Fitting a minibinder to a strand-rich face of a PRC-barrel domain protein

The surface to be covered is a sheet of strands on a PRC-barrel domain-containing protein from Curtobacterium. It is crowded with arginines, and oily and aromatic side chains sit among them. The binder is a minibinder of strands and helices, and it lays its first strand along an edge of the target. Everything said here about structure and binding is computed from models; none of it has been tested in the laboratory.

Target sequence: MQTSTAPAFRIRSTPVARSRGDLRVLDVRDDLSRVTRANGEIVGYVDRVDVAGGTAYRARRYVATERRFVELPNVWSADDAVDCLRWG
Starting binder sequence: SEKIKKELRKEIIKLVKEVIKKGKGEAFTVENLNDPNHIFYVDVTPQAILIYDNKTGKEKELPYDEKELKRKLKELSELELYVLVEVLKRV

Co-folded model of the target and the binder:
């Protein structure tokens, strides 16, 4: 047995996702949302980021052939970032 | 300890296989009761796991490619490994 204090956690599941058109958006944390299709397939994430001009939003699109996320250019609204993931 | 980390990594690999079979994901907030302001945010999907530690401000991505997953798991702390086991059991 290790000498450190054993970990103790309080674990909560994140609330129900909301819809934007045909996409589902789940707020994972204050500055991160997951975007999926209705069938649960991941489309990407939207980050809230601080930049020189204020608060911006950055989509990360899931590229299935590469099994990785790629960042898209920043936009000024979360909904615009979600829309960027829809069109591709 | 290294022995504990090895066992946790084995359990995580086993649990990830179950998540892939289920085809469902879930997002969790994990409060460290031994450190009240320390929170992990974990998003588990059928394609990958994201884990964010608010204390370090760092986000780590765990892909489900077996070779890459094993490699990435070796980069995680014992605490992060415990967090992953607990959330993966709940998916």
């Amino acid at each position: 047995m290790q000498t450190s204090t054993a970990p103790a956690f309080r674990i909560r599941s994140t609330p129900v996702a909301r819809s934007r058109g045909d996409l589902r958006v789940l707020d994972v944390r204050d500055d991160l949302s997951r975007v999926t299709r209705a069938n649960g397939e991941i489309v990407g994430y939207v980050d809230r980021v601080d930049v020189a001009g204020g608060t911006a939003y950055r989509a990360r699109r899931y590229v299935a052939t590469e099994r990785r996320f790629v960042e898209l250019p920043n936009v000024w609204s979360a909904d615009d970032a979600v829309d960027c993931l829809r069109w591709g | 300890s290294e022995k504990i980390k090895k066992e946790l990594r084995k359990e995580i690999i086993k649990l990830v296989k179950e998540v892939i079979k289920k085809g469902k994901g879930e997002a969790f907030t994990v409060e460290n009761l031994n450190d009240p302001n320390h929170i992990f945010y974990v998003d588990v999907t059928p394609q990958a796991i994201l884990i964010y530690d608010n204390k370090t401000g760092k986000e780590k991505e765990l892909p489900y490619d077996e070779k890459e997953l094993k490699r990435k798991l070796k980069e995680l702390s014992e605490l992060e490994l415990y967090v992953l086991v607990e959330v993966l059991k709940r998916v």

In the starting model, the binder's first strand, from E26 to E31, runs beside the target's R10 to T14, largely through backbone hydrogen bonds. Binder D43 meets the target's R34 and Y45, while binder E59 faces R29 and R60. A binder helix carrying L79, Y82 and V83 covers the target's F9. Each step makes its swap on the reference, the best design so far, and a design predicted to bind better becomes the new reference.

1. Problem: Does E31→R, on the binder's first strand, weaken or strengthen the predicted grip on the target? Solution: Neither; the predicted grip is essentially unchanged, and the reference stays. E31 forms salt bridges with the target's R10 and R12. R31 gives these up and places like charge close to R10, yet the backbone hydrogen bonds to R10 remain. That surviving backbone pairing may be why the charge reversal costs so little.

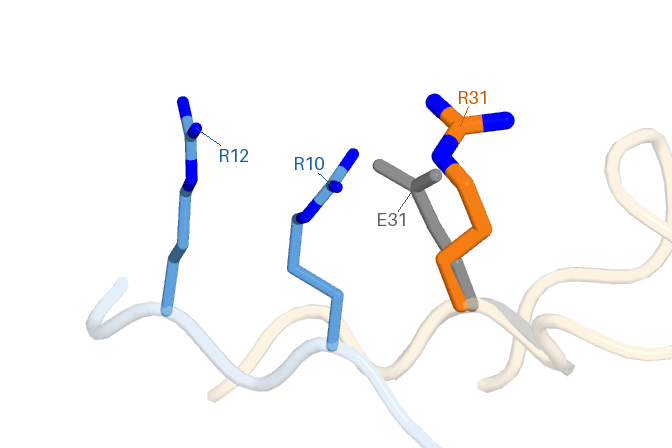
E31→R on the binder beside target residues R10 and R12, with the old side chain gray, the new one orange and the target blue. These views use one predicted model apiece and draw its polar contacts as dashes; the text goes by what most predictions agree on, which may be fewer bonds.

2. Problem: Will D43→E, on the binder's second strand, let it engage the target more strongly in the prediction? Solution: No, far less strongly by prediction, so the reference stays. D43 has a salt bridge with the target's R34, a hydrogen bond to Y45 and packing against V28. With E43 the model no longer settles on a trustworthy arrangement, so no new contacts can be read. The negative charge is kept, so the extra length of glutamate is the likelier problem.

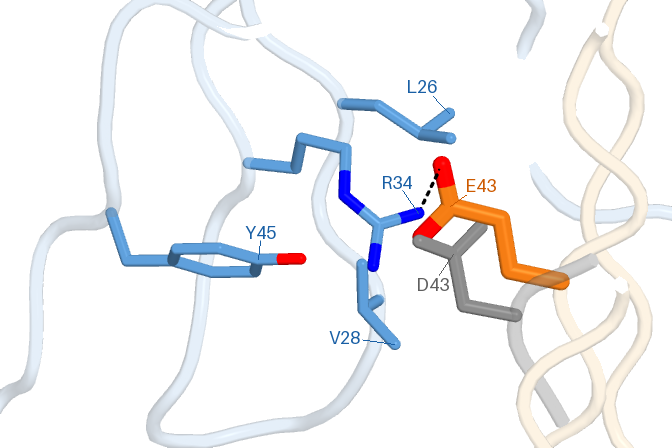
D43→E on the binder, near target residues L26, V28, R34 and Y45.

3. Problem: How does A27→S, on the first strand, alter the way the binder is predicted to recognise the target? Solution: Predicted recognition worsens greatly, and the swap is not kept. A27 pairs with the target's T14 through its backbone and rests its small side chain on V28. S27 is nearly as small but polar, and the modelled complex loses its reliable placement. The contacts do not explain why so modest a change should cost so much.

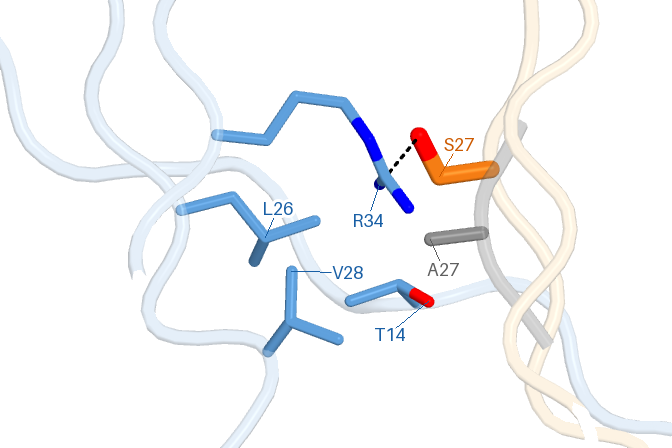
A27→S on the binder, near target residues T14, L26, V28 and R34.

4. Problem: Staying at that position, is the target predicted to be bound more firmly with A27→E than with the reference? Solution: No, far less firmly in the prediction, and A27 remains. The alanine's backbone bonds to T14 and its packing on V28 are the contacts at stake, and again no dependable pose replaces them. A long, charged side chain probably suits the oily V28 poorly, although charge cannot account for the serine result.

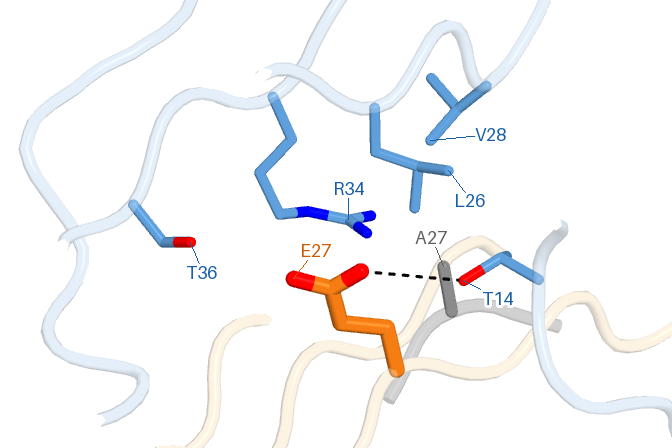
A27→E on the binder, near target residues T14, L26, V28, R34 and T36.

5. Problem: Does G25→A, at the start of the first strand, weaken or strengthen the predicted grip? Solution: It strengthens it, by a plain predicted margin, and the design with A25 becomes the reference. G25 has no side chain and hardly reaches the target's R34; A25 packs against it. Elsewhere, binder V44 loses a backbone hydrogen bond to R34 and T45 loses its packing there. The added methyl group may help by filling space beside R34, but the contact changes point both ways.

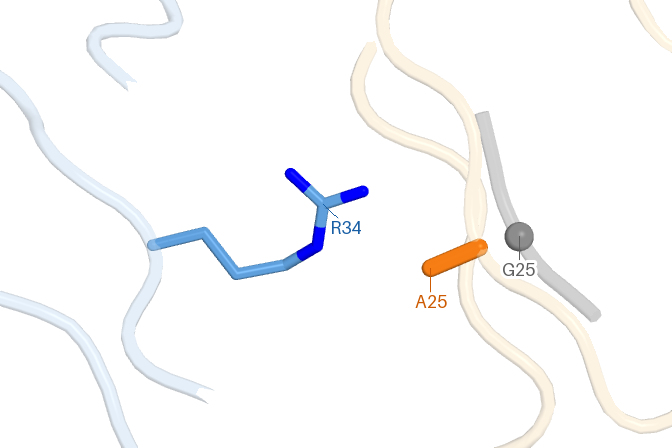
G25→A on the binder, beside target residue R34.

6. Problem: Will D43→T let the binder engage the target more strongly in the prediction, now that A25 is in place? Solution: No, far less strongly by prediction, so D43 stays. The aspartate holds R34 by a salt bridge and Y45 by a hydrogen bond. T43 is compact but uncharged, and the model offers no reliable pose from which to read its contacts. Losing the negative charge opposite R34 is a reasonable explanation.

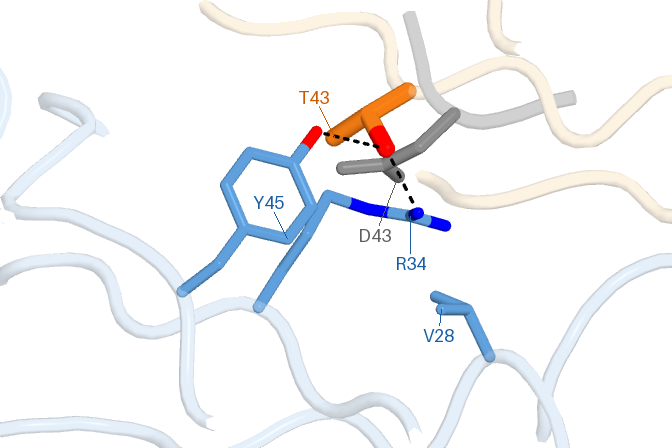
D43→T on the binder, near target residues V28, R34 and Y45.

7. Problem: How does P63→F, in a binder loop after the fourth strand, alter predicted recognition of the target? Solution: Predicted recognition improves plainly, and F63 joins A25 in the reference. P63 makes no lasting contact, whereas F63 packs on the target's Y62, R67, R68 and F69. Binder E61 also gains a salt bridge with R60 and E86 gains packing on I11, while D43 gives up its packing on R34 but keeps the salt bridge. The likely benefit is a large aromatic side chain covering a patch that is itself partly aromatic.

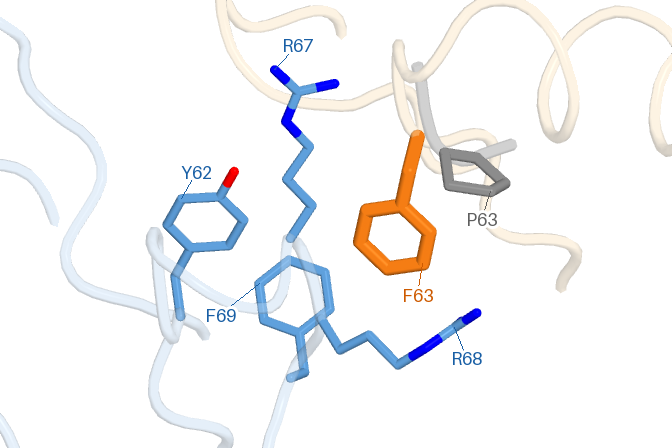
P63→F on the binder, near target residues Y62, R67, R68 and F69.

8. Problem: Is the target predicted to be bound more firmly than by the reference after N32→Y + A48→L + E61→Q + D65→E, a swap set spread over strands one, three and four and a loop? Solution: Yes, more firmly, by a plain predicted margin, and all four are carried forward. N32 hardly meets the target, while Y32 packs on P7 and F9. A48 makes no steady contact, while L48 packs on Y45, Y62 and F69. Q61 gives up the salt bridge with R60 but still packs on F69, and E65 exchanges a salt bridge with R67 for packing. Binder E59 is also no longer near the like-charged target D47. Greater apolar coverage may help, but the four effects cannot be separated here.

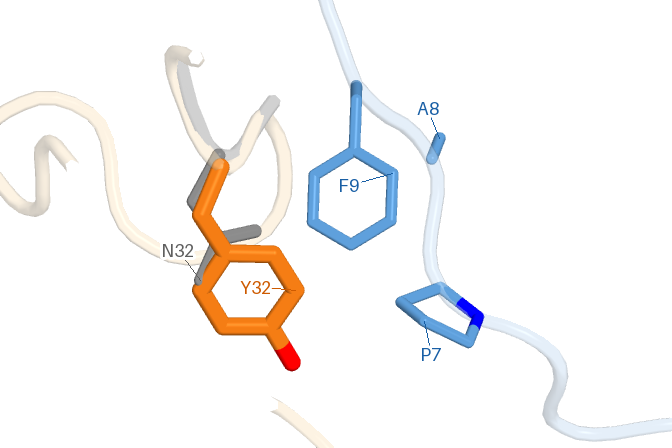
N32→Y on the binder, near target residues P7, A8 and F9.

9. Problem: Does E31→Y + N34→W + L50→Y + Y52→D, touching strand one, the loop after it and strand three, weaken or strengthen the predicted grip? Solution: It weakens it greatly in the prediction, and the reference stays. Y31 keeps its backbone pairing with R10 but loses both salt bridges. N34 had a side-chain hydrogen bond to the backbone of A8, and W34 finds no steady partner. Y50 drops L50's packing on Y45 and F69 for R29 and L32, and D52 hardly touches R29. Lost packing may contribute, with no single swap identified as the cause.

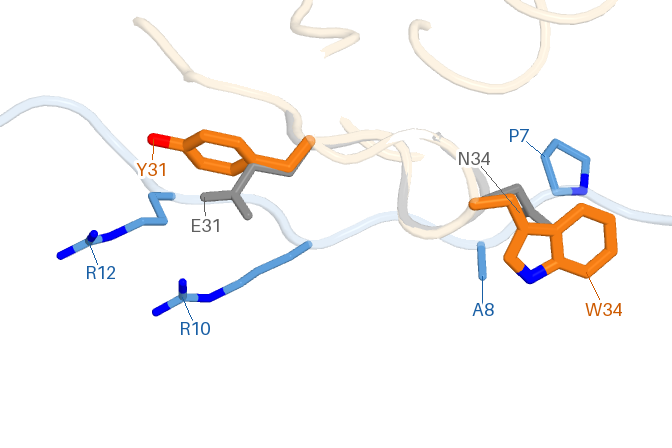
E31→Y and N34→W on the binder, near target residues P7, A8, R10 and R12.

10. Problem: Will E26→R + A27→Q + F28→Y + E31→R, all on the first strand, let the binder engage the target more strongly in the prediction? Solution: No, about as strongly by prediction, so the reference is unchanged. R26 packs on S13 without E26's hydrogen bond. Q27 makes a backbone bond to S13 instead of T14 and packs on L26 and V28. Y28 still covers I11 and S13, and R31 keeps its backbone pairing despite lying near R10. Retained packing and backbone bonding may offset the lost polar contacts.

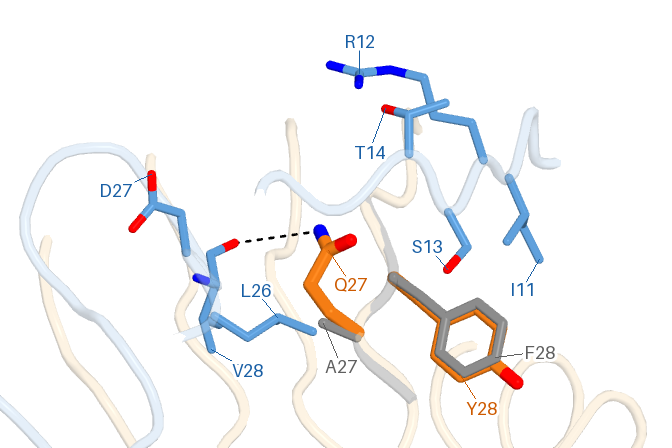
A27→Q and F28→Y on the binder, near target residues I11, R12, S13, T14, L26, D27 and V28.

11. Problem: How does Y32→N, which restores the original residue at the end of the first strand, alter predicted recognition? Solution: Predicted recognition is unchanged, and Y32 stays. The tyrosine packs on P7 and F9; the asparagine hardly reaches A8 and F9, and binder T29 also loses its packing on R12. The lost aromatic contact seems to matter little, perhaps because the binder's helix still covers F9. This suggests that the gain in step 8 came largely from its other swaps.

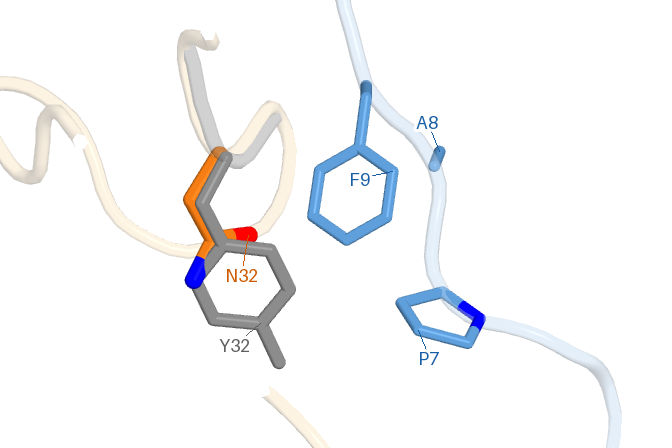
Y32→N on the binder, near target residues P7, A8 and F9.

12. Problem: Is the target predicted to be bound more firmly after A27→V + T29→L + Q47→E + L50→G, spanning strands one and three and a loop? Solution: No, far less firmly in the prediction, and none is kept. V27 retains its bonds to T14 and packs on L26 and V28. L29 keeps its backbone pairing with R12 but not its packing. E47 hardly meets I42 and Y62, and G50 has no steady contact where L50 packed on Y45 and F69. Binder L48 also loses Y45 and Y62. A thinner apolar cover is a plausible cause, though the swaps came together.

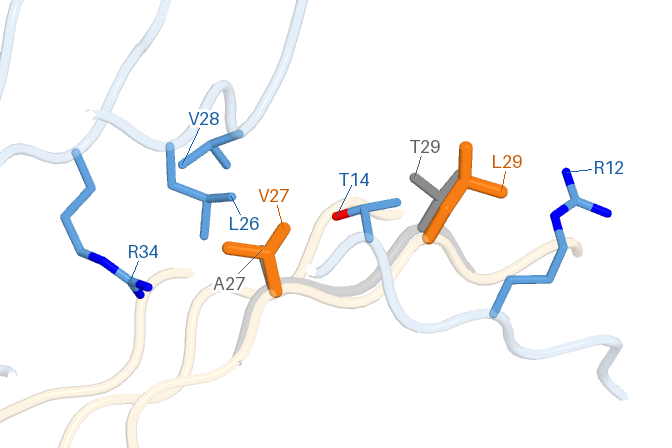
A27→V and T29→L on the binder, near target residues R12, T14, L26, V28 and R34.

13. Problem: Does T29→Y + V30→M + Y82→I + R90→E, on the first strand and the third helix, weaken or strengthen the predicted grip? Solution: It weakens it, by a plain predicted margin, so the reference stays. Y29 and M30 keep the contacts of the residues they replace. I82 holds P7 but loses F9, and E90 hardly touches I11. Binder E86 also lets go of F9 and I11, though F40 gains F9. The weaker helix contacts may be responsible, but the set cannot be divided.

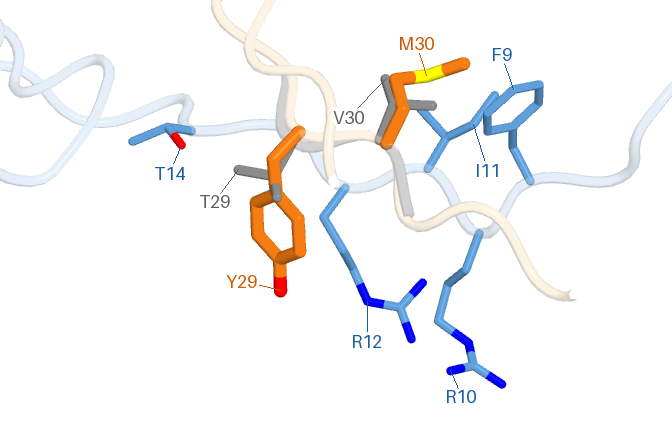
T29→Y and V30→M on the binder, near target residues F9, R10, I11, R12 and T14.

14. Problem: Will Y32→E let the binder engage the target more strongly in the prediction? Solution: No, about as strongly by prediction, and Y32 remains. Y32 packs on P7 and F9, while E32 keeps only F9. An aromatic, a small polar and an acidic side chain have now given similar predictions here, so this position is probably undemanding.

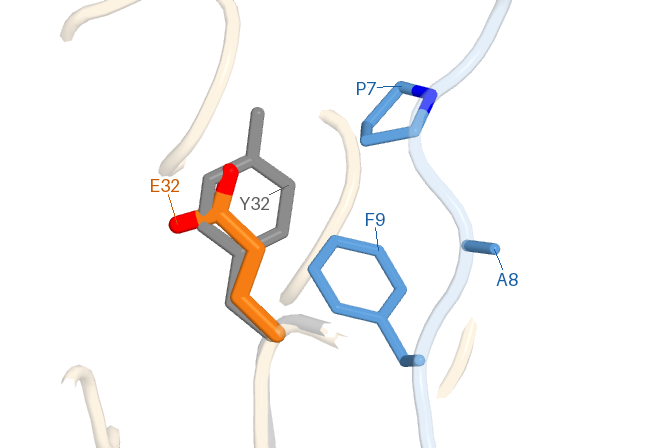
Y32→E on the binder, near target residues P7, A8 and F9.

15. Problem: How does E31→D + D43→Y + L50→F + E65→A, across three strands and a loop, alter predicted recognition? Solution: Predicted recognition worsens greatly, and the reference stays. At risk are E31's salt bridges with R10 and R12, D43's contacts with R34 and Y45, L50's packing on Y45 and F69, and E65's packing on R67. The new complex has no dependable pose, so their replacements cannot be read. Removing the acid at 43 is a likely contributor, given the earlier single swaps there.

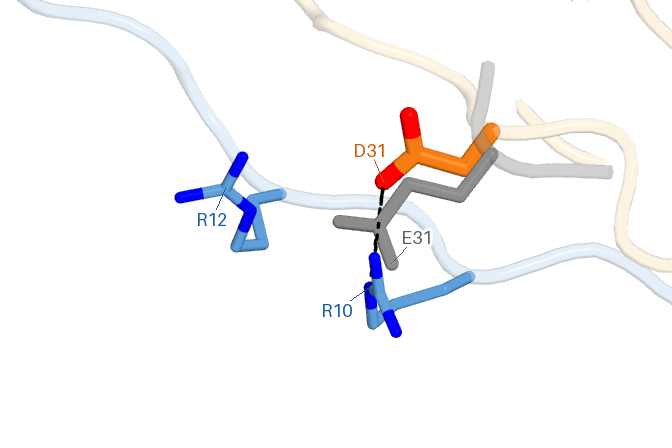
E31→D on the binder, near target residues R10 and R12.

16. Problem: Is the target predicted to be held more firmly after E26→K + L48→A + Q61→E + F63→P, three of which restore original residues? Solution: No, far less firmly in the prediction, and the reference keeps its residues. K26 hardly touches S13, where E26 had a hydrogen bond. A48 barely brushes F69, P63 has no steady contact, and L50 also loses F69. E61 still packs on F69. Uncovering the aromatic patch around Y62 and F69 probably hurts, though the share of each swap is unknown.

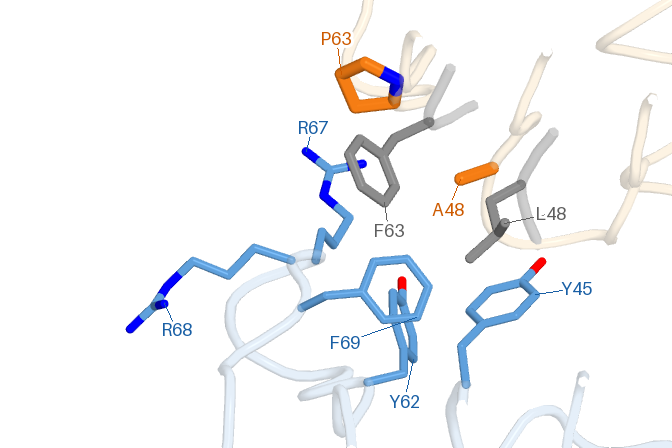
L48→A and F63→P on the binder, near target residues Y45, Y62, R67, R68 and F69.

17. Problem: Does R90→N, near the end of the third helix, weaken or strengthen the predicted grip? Solution: Neither; the predicted grip is essentially unchanged, and R90 stays. R90 packs on I11, whereas the shorter N90 hardly reaches it. This contact appears to contribute little.

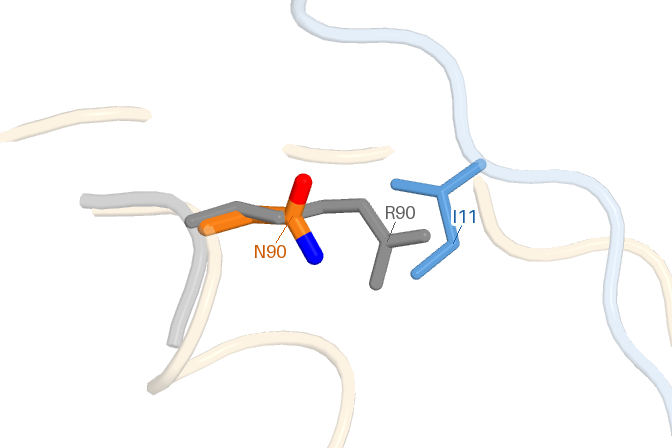
R90→N on the binder, beside target residue I11.

18. Problem: Will N34→Y + Y52→D + E59→Q + E68→P, in a loop, two strands and a helix, let the binder engage the target more strongly in the prediction? Solution: No, far less strongly by prediction, so the reference stands. Y34 loses the hydrogen bond to A8's backbone. D52 replaces packing on R29 with a salt bridge, but Q59 keeps only a hydrogen bond to R60 in place of salt bridges with R29 and R60. P68 loses its salt bridge with R67, which E65 picks up, and L50 loses F69. Fewer acidic contacts with the arginines may matter, but the swaps are not isolated.

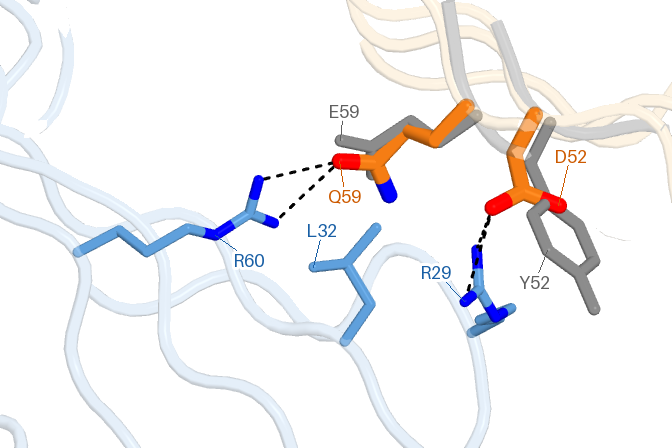
Y52→D and E59→Q on the binder, near target residues R29, L32 and R60.

The best design overall is therefore the reference from step 8, carrying G25→A, P63→F, N32→Y, A48→L, E61→Q and D65→E. It is predicted to bind far better than the start.

Final binder sequence: SEKIKKELRKEIIKLVKEVIKKGKAEAFTVEYLNDPNHIFYVDVTPQLILIYDNKTGKEKQLFYEEKELKRKLKELSELELYVLVEVLKRV

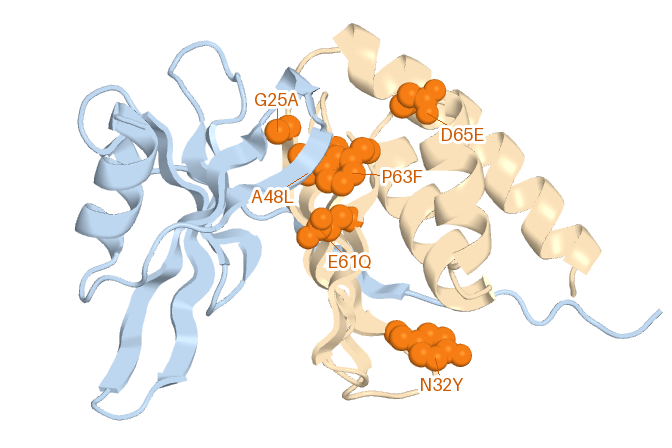
The whole final complex, with the target pale blue, the binder pale orange and the side chains that differ from the start shown as orange spheres.

What does this target want from a binder? The predictions favor aspartate at 43, facing R34 and Y45: glutamate and threonine each fare far worse there alone, so both charge and short length seem to count. At 27 they favor alanine. Serine and glutamate fare far worse alone, and valine falls within a set that does too, yet glutamine is tolerated among other swaps, so the rule is not simply one of size or polarity. Alanine at 25 is favored over glycine beside R34.

Around Y62 and F69, the predictions favor apolar cover. Phenylalanine at 63 has the clearest support, since it helps alone. Leucine at 48 fits the same picture, but only from grouped swaps. Keeping L50 also looks prudent, because every set that replaces it does far worse, though it is never tested in isolation. The same caution applies to N34, whose hydrogen bond to A8's backbone disappears in two poorly ranked sets, and to Y52 and E59 near R29.

Other positions are more forgiving. Residue 32 accepts tyrosine, asparagine or glutamate, and R90 can become asparagine at little predicted cost. E31 suits R10 and R12 by charge, yet arginine is tolerated there, so the strand's backbone pairing may matter more than that side chain. What the predictions advise avoiding, then, is altering D43, putting serine or glutamate at 27, or stripping the apolar cover from Y62 and F69.